# Designing a minibinder against the bacterial flagellar protein FliJ

Target sequence: MKASIHKRLASLLRHELKQKTYLLKQKEQELTMMRSTLHNLETAFKKEWKIMRHDAALSGMAHRFLQHFDHERQQAQASFVRLESAIKEILQDMRTLFEKVKRHETIQERQVREHMLHVMRQEEKKLEDVRTALQRLSLLAAPGFKGSPHLVL

Starting binder sequence: MKKKKKRKKRVKRMFRRMVAFYVVQILKIISGLFSNDDKDSDEAKEAIKPLISSFKDLVKYYKSVMKKL

A model of the two together, with the target as the first chain:
């Protein structure tokens, strides 16, 4: 039976969905690591800066380092928005793929059910035909049977 | 002198943290490339250029500071 363009399509789309799931997990781990690393760097930087600002020999350069750090930190926060948007786009693509998979699987399930019902109806017809044939043979074998010619074959 | 060596060590430590920060920024831009194809390579190069320029300025300042210490 050719159930199965929808089964094949659903299988292919599930493979693609699995690949996108792996990509999404990798990107989310990268984002989490980058946020954690930046937070740890900021904390360590501010701790050292607080010590250096109280040393007259170091305070000017500590302030200059802080200016560089703060400028680049602000730029970093803006670029996280782009990475988050890329992750959201992958997630939307996965939702679309999953919906397509569901549609094909639903159609496949309906086609299998309809085929099974067809097979069952044909088996019921075969059993009825056998029962009718057995009833004819019983009538031919009954004592006092009248009027019917012998069945040949 | 003890204080001079400790001051150089602190400035080195702070500089290393800034280097790590620039590295994370470059890696974040590269990670965005792997999300999108083709034209993103040119956009990544243009985004990295200001980072490299800013880092070069910081290196010059760091070398100047270490000579004074």
């Amino acid at each position: 039976m050719k159930a199965s363009i929808h089964k094949r399509l659903a299988s292919l789309l599930r493979h693609e969905l699995k690949q996108k799931t792996y990509l999404l997990k990798q990107k989310e781990q990268e984002l989490t690591m980058m946020r954690s690393t930046l937070h740890n760097l900021e904390t360590a930087f501010k701790k050292e800066w607080k010590i250096m600002r109280h040393d007259a020999a170091l305070s000017g350069m500590a302030h200059r380092f802080l200016q560089h750090f703060d400028h680049e930190r602000q730029q970093a926060q803006a670029s996280f928005v782009r990475l988050e948007s890329a992750i959201k786009e992958i997630l939307q693509d996965m939702r679309t793929l999953f919906e397509k998979v569901k549609r094909h699987e639903t159609i496949q399930e309906r086609q299998v059910r309809e085929h099974m019902l067809h097979v069952m109806r044909q088996e019921e017809k075969k059993l009825e035909d056998v029962r009718t044939a057995l009833q004819r043979l019983s009538l031919l074998a009954a004592p006092g049977f009248k009027g019917s010619p012998h069945l040949v074959l | 002198m003890k204080k001079k060596k400790k001051r150089k060590k602190r400035v080195k430590r702070m500089f290393r943290r800034m280097v790590a920060f620039y590295v994370v920024q470059i890696l974040k831009i590269i990670s965005g490339l792997f999300s999108n194809d083709d034209k993103d390579s040119d956009e990544a190069k243009e985004a990295i250029k200001p980072l490299i320029s800013s880092f070069k300025d910081l290196v010059k300042y760091y070398k100047s500071v270490m000579k004074k210490l």

All structures and effects here are computed from structure predictions, with nothing measured in a laboratory.

## The first helix and its flanking contacts

What does R7D+A20S do to the starting binder?

Prediction: The modelled interaction gets much weaker, with no reliable pose. Binder Arg7 forms a salt bridge with target Asp55 and lies against Ala57 and Leu58, so aspartate would put like charges together. Serine also makes binder position 20 more polar beside target Leu41. Either change could be responsible.

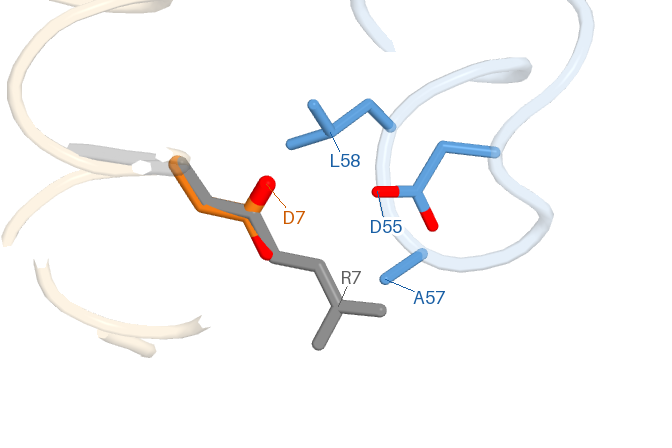
R7D beside target Asp55, Ala57 and Leu58, with the old side chain gray, the new one orange and target residues blue. Here and below, any dashes link polar atoms that lie close in one sampled model; the text follows the consensus of the predictions, so the two can differ.

How does R7K+R13Y+V65P compare with the parent sequence?

Prediction: This is a far poorer predicted binder, and its placement is uncertain. Lysine keeps the charge at binder position 7, but tyrosine cannot reproduce the salt bridge from Arg13 to target Glu48. Proline may also distort the second helix where binder Val65 meets target Met61.

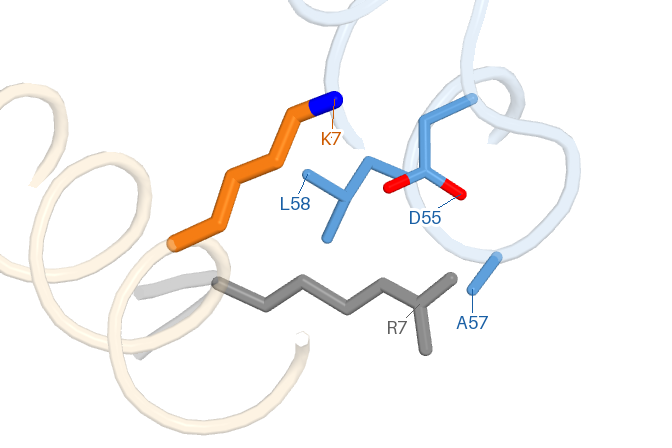
R7K with target Asp55, Ala57 and Leu58.

What happens with R7K+S54H?

Prediction: Predicted affinity is much lower, and no dependable complex emerges. Lysine is shorter than arginine and may reach target Asp55 less well. Binder Ser54 donates a hydrogen bond to target Glu72, a contact that the bulkier histidine might disrupt.

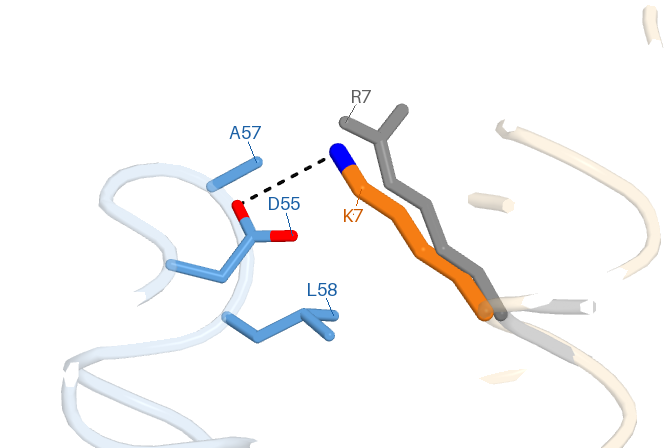
R7K near target Asp55, Ala57 and Leu58.

## The loop and the hydrophobic face

Is F34W+L58S an improvement?

Prediction: The pair is computed to be strongly unfavorable, leaving the binding mode unresolved. Binder Phe34, in the loop, only grazes target Lys27, whereas binder Leu58 rests on target Phe65 and His68. Losing that hydrophobic packing to a small, polar serine is a plausible cause, though the larger tryptophan may contribute.

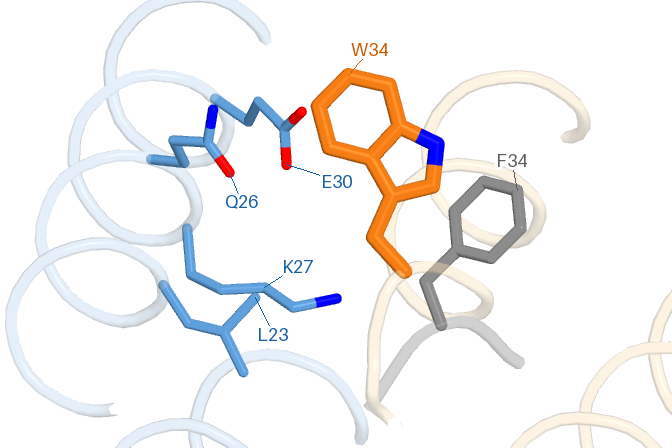
F34W with target Leu23, Gln26, Lys27 and Glu30.

How does the binder respond to M18E+L51I?

Prediction: It is expected to be a much weaker binder, with no convincing docked position. Binder Met18 sits against target Phe45, His68 and Phe69, where the short, negatively charged glutamate probably fits poorly. Binder Leu51 hardly reaches target Glu72, making its conservative replacement the less likely cause.

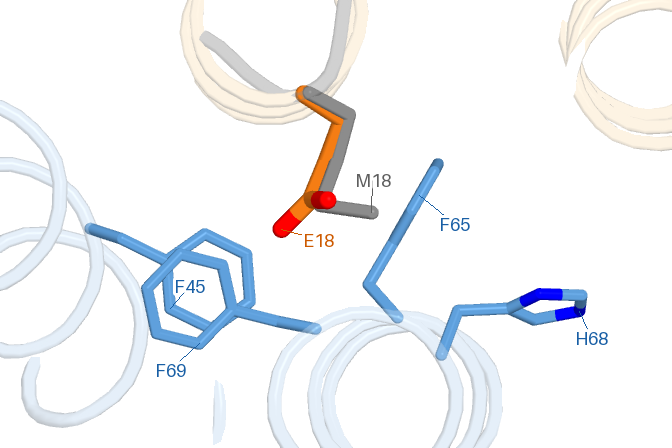
M18E among target Phe45, Phe65, His68 and Phe69.

What follows from F21Y+Y61R?

Prediction: The modelled interaction weakens sharply and loses its defined pose. Binder Phe21 nestles among target Leu38, Phe69, Glu72 and Arg73, which may leave little room for an added hydroxyl. Binder Tyr61 lies on target Met61 and Arg64, so arginine there trades a ring for possible charge repulsion.

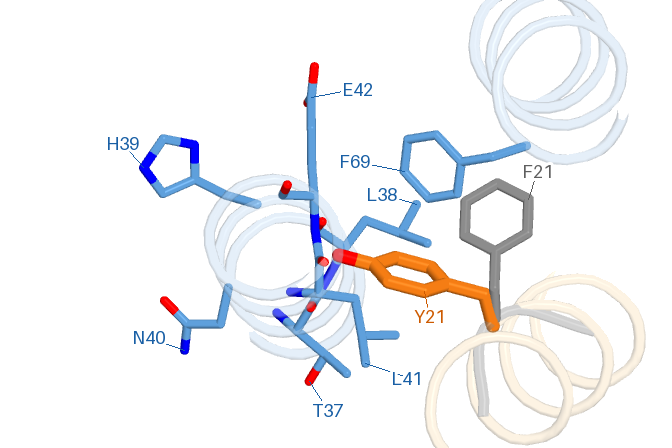
F21Y with target Leu38, Leu41 and Phe69.

What is the effect of R7K+F15Y+F34I?

Prediction: Predicted affinity falls steeply, and the binder cannot be placed reliably. Binder Phe15 and Phe34 only brush target Phe65 and Lys27, respectively. That casts suspicion on losing the Arg7 side chain beside target Asp55, although R7K has not been tested alone.

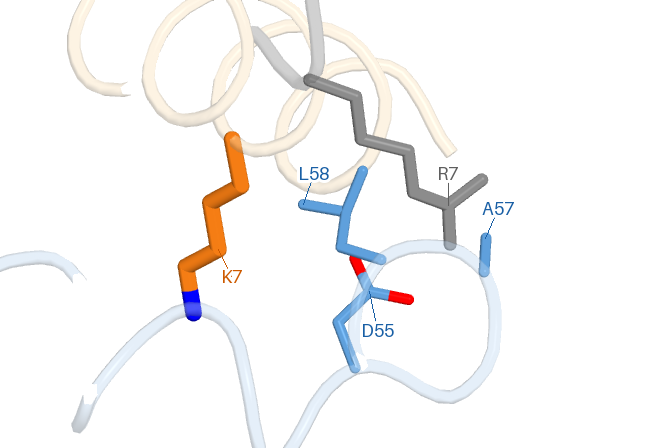
R7K facing target Asp55, Ala57 and Leu58.

## Along the target's helices

Does Y22Q+S31Q+S54R help or hurt?

Prediction: The design is a far poorer predicted binder, without a trustworthy pose. Binder Tyr22 and Ser54 both contact target Glu72, while binder Ser31 hydrogen-bonds to target Glu30 and, through its backbone, Lys27. Arginine would seem to complement Glu72, but longer side chains may not fit where the serines approach so closely.

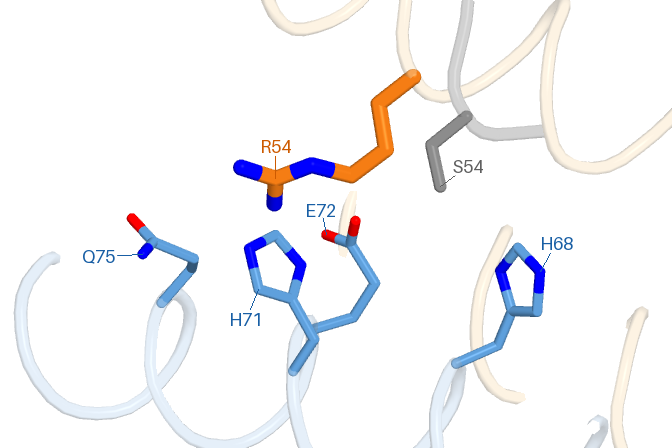
S54R beside target His68, His71, Glu72 and Gln75.

Where does M14E+Y22H leave the design?

Prediction: The combination is computed to be highly unfavorable, and no clear pose remains. Binder Met14 fits among target Phe45, Glu48, Trp49, Met52 and Phe65. Glutamate would bring negative charge into a mostly hydrophobic patch, right beside Glu48. Histidine at binder position 22 may also cover target Glu72 less well than tyrosine.

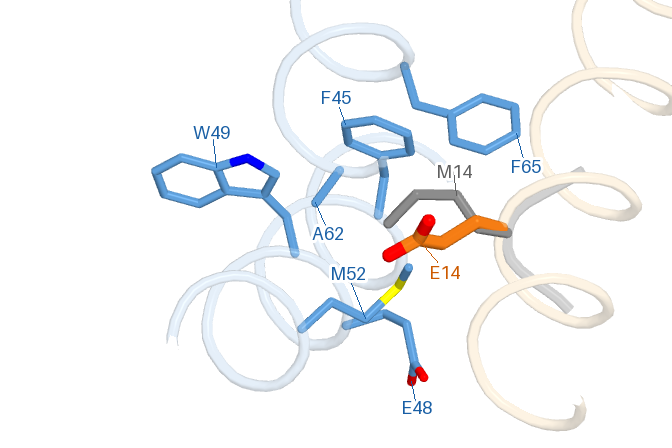
M14E among target Phe45, Glu48, Trp49, Met52 and Phe65.

What changes with R10L+K28I+P50R?

Prediction: The modelled interaction gets much stronger, and this design becomes the parent sequence. Binder Leu10 gives up arginine's salt bridge to target Glu48 but stays against Ile51 and Met52. Binder Ile28 loses lysine's hydrogen bond to the backbone of target Ala76, keeps Met34, Ser79 and Phe80, and adds Leu38. Both sites are largely hydrophobic, so uncharged side chains plausibly suit them.

Binder Arg50 only skims target Gln75, though removing proline may steady the second helix. Elsewhere, binder Tyr22 and Gln25 gain hydrogen bonds to target Glu72, while binder Val11 loses contact with target Met61. No single replacement can be credited.

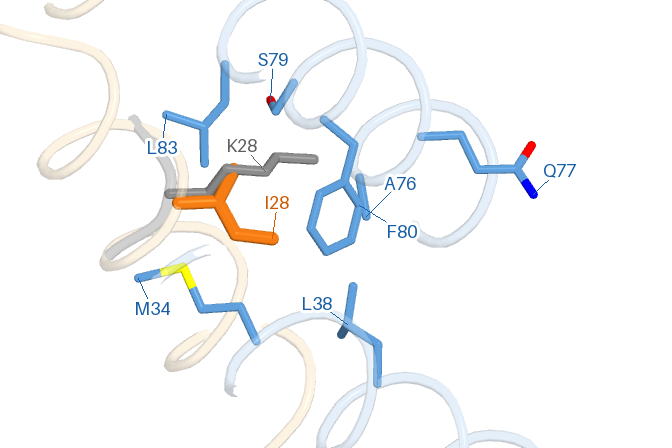
K28I with target Met34, Leu38, Ala76, Ser79 and Phe80.

How does V11T+L69S fare against this parent sequence?

Prediction: Predicted affinity is far lower, with no well-defined complex. Binder Val11 touches target Phe65, and binder Leu69 covers target Leu58 and Met61. Both replacements put hydroxyl groups against hydrophobic surface, probably costing packing without supplying a hydrogen-bond partner.

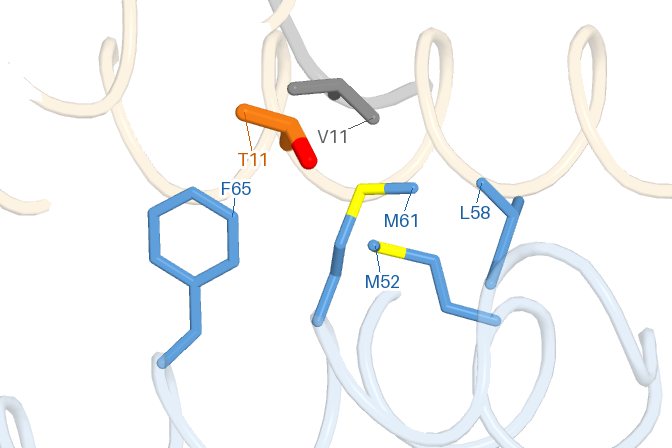
V11T near target Met52, Leu58, Met61 and Phe65.

What does F21L+F34I bring?

Prediction: This is a better predicted binder, and it is carried forward as the parent sequence. Binder Leu21 keeps target Phe69 and Glu72 but leaves Leu38, Leu41, Arg73 and Ala76. Binder Ile34 holds target Ala86 and Ile90, as phenylalanine did in the parent sequence, but leaves Lys27. Binder Tyr22 also loses its hydrogen bond to target Glu72.

These reduced contacts do not explain the gain. F34I also appeared in an earlier, much weaker predicted binder, so its effect may depend on the accompanying replacements.

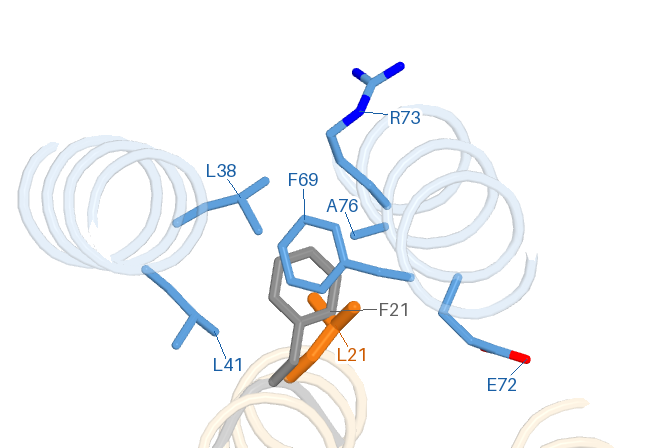
F21L among target Leu38, Leu41, Phe69, Glu72, Arg73 and Ala76.

## Around target Glu48 and Glu72

What difference does R17K+D37K make?

Prediction: Predicted affinity is about the same, and the parent sequence is kept. Binder Lys17 lacks arginine's salt bridge to target Glu48, but still lies against Ala44 and Glu48 and adds Leu41 and Phe45. The extra packing may offset the lost bridge. Binder Lys37 makes only glancing contact with target Glu89.

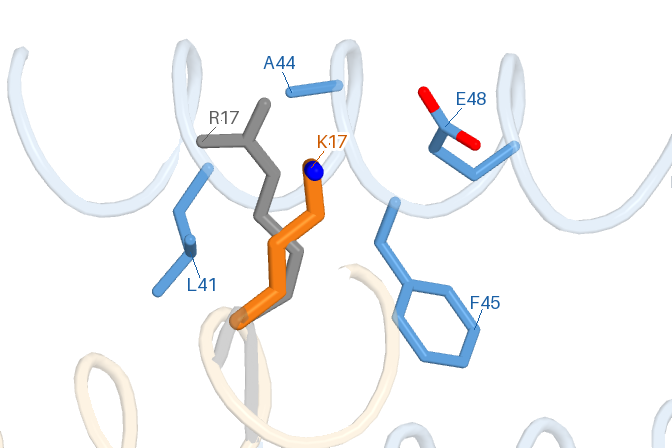
R17K beside target Leu41, Ala44, Phe45 and Glu48.

And what of R17E+M18N+L58V?

Prediction: The design is expected to bind far more weakly, and its pose is unresolved. Glutamate at binder position 17 would face the like charge of target Glu48. Asparagine shortens the side chain that binder position 18 lays on target His68 and Phe69, and valine shortens the reach of binder position 58 toward target Phe65 and His68. All could contribute.

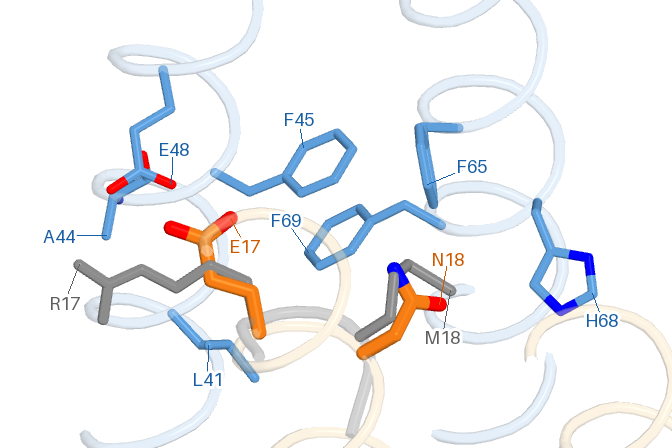
R17E+M18N with target Ala44, Phe45, Glu48, His68 and Phe69.

How does L10I+M14R+V24T compare?

Prediction: The modelled interaction is about as strong as before, so the parent sequence stays. The pose shifts, however. Binder Arg14 forms a salt bridge with target Glu48 and lies along Ile51, Met52 and Leu58, leaving the aromatic residues that methionine touched. Binder Ile10 scarcely reaches target Leu58, binder Thr24 meets target Leu41 instead of Thr37, and binder Arg7 loses its packing. Unlike glutamate, arginine at position 14 can pair with Glu48, which may explain why it is tolerated.

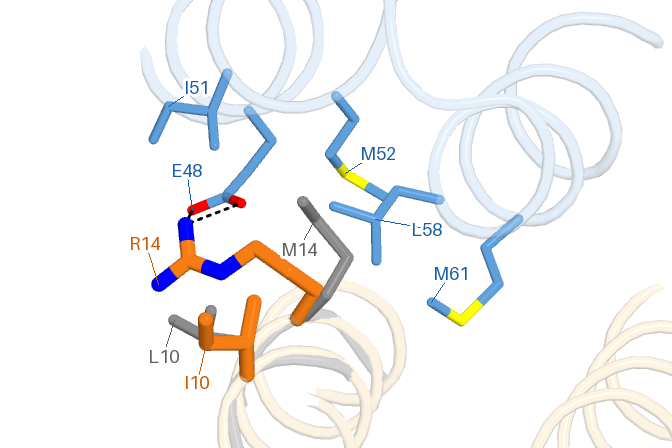
M14R+L10I with target Glu48, Ile51, Met52, Leu58 and Met61.

What results from R17L+M18R+L58F?

Prediction: The set is computed to be roughly neutral and is not carried forward. Binder Leu17 gives up the bridge to target Glu48 and rests on Ala44 and Phe45. Binder Arg18 leaves target Phe69 but hydrogen-bonds to His68 and lies against Glu72, while binder Tyr22 loses its contacts with both. Binder Phe58 preserves the packing on target Phe65 and His68. Compared with the earlier replacements, this suggests that position 18 needs length without negative charge, and position 58 needs hydrophobic bulk.

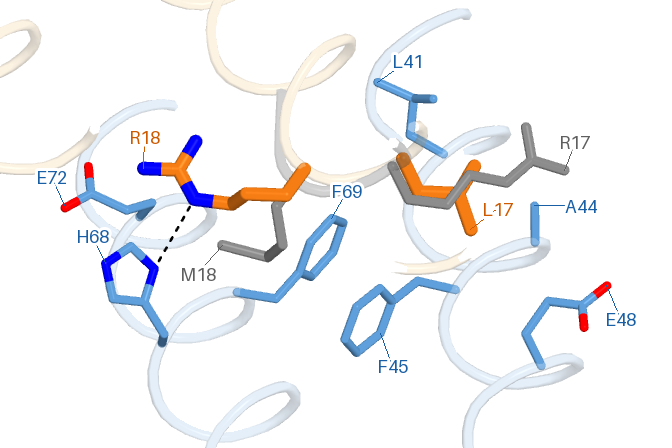
R17L+M18R near target Ala44, Phe45, Glu48, His68, Phe69 and Glu72.

What does L10F+R13G+L21R do?

Prediction: It gives a poorer predicted binder, and the parent sequence stands. Binder Phe10 touches target Glu48, Ile51 and Leu58 but not Met52. Gly13 loses arginine's salt bridge to target Glu48 and may loosen the binder's helix. Binder Arg21 leaves target Phe69, meets Leu41 and forms a salt bridge with Glu72, while binder Arg50 loses the bridge to Glu72 that it has in the parent sequence. The new charge pair therefore seems to displace an existing one.

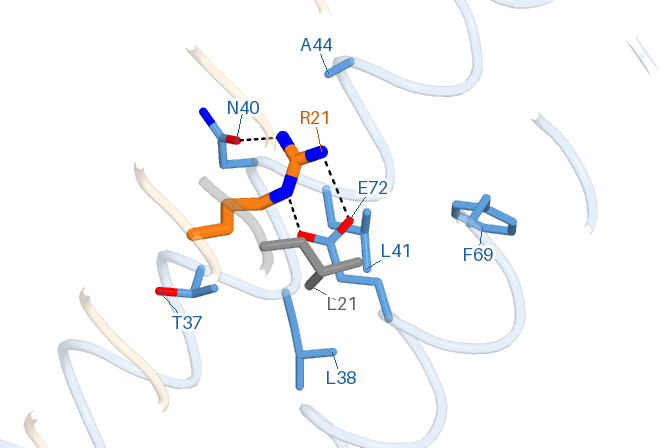
L21R with target Leu38, Leu41, Phe69 and Glu72.

## What FliJ wants from a binder

The best design carries R10L+F21L+K28I+F34I+P50R and is expected to be a much stronger binder than the starting sequence, with a confidently modelled interface.

Final sequence: MKKKKKRKKLVKRMFRRMVALYVVQILIIISGLISNDDKDSDEAKEAIKRLISSFKDLVKYYKSVMKKL

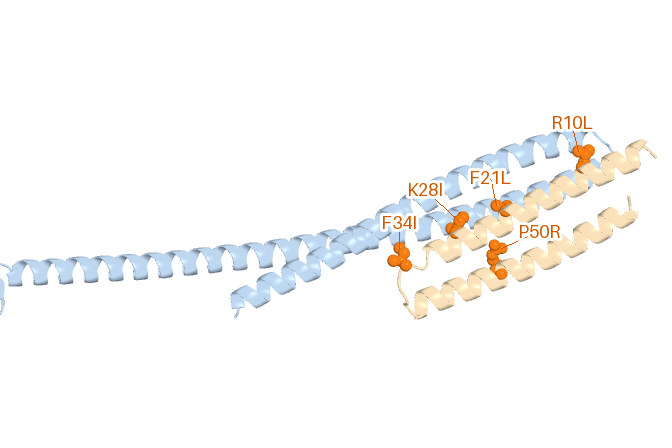
The final complex, with the target pale blue, the binder pale orange and side chains that differ from the start as orange spheres.

The predictions favor a hydrophobic stripe along the binder's first helix: Leu10 on target Ile51 and Met52, Val11 on Phe65, Met14 among Phe45, Trp49 and Phe65, Met18 and Leu21 on Phe69, and Ile28 on Met34 and Phe80. Binder Ile34 extends it to target Ala86 and Ile90. Binder Leu58, Tyr61, Val65 and Leu69 cover the target surface from Leu58 to His68, with phenylalanine also tolerated at binder position 58.

Around this stripe, they favor partners for the target's acidic residues: binder Arg7 for Asp55, Arg13 for Glu48, and Gln25, Arg50 and a small Ser54 for Glu72. Binder position 17 tolerates arginine, lysine or leucine, and positions 14 and 18 can take arginine without a predicted gain.

They disfavor acidic side chains at binder positions 7, 14, 17 and 18, even lysine at 7, small polar residues on hydrophobic contacts, and new proline or glycine within the helices. Because every design combines replacements, these preferences remain inferences.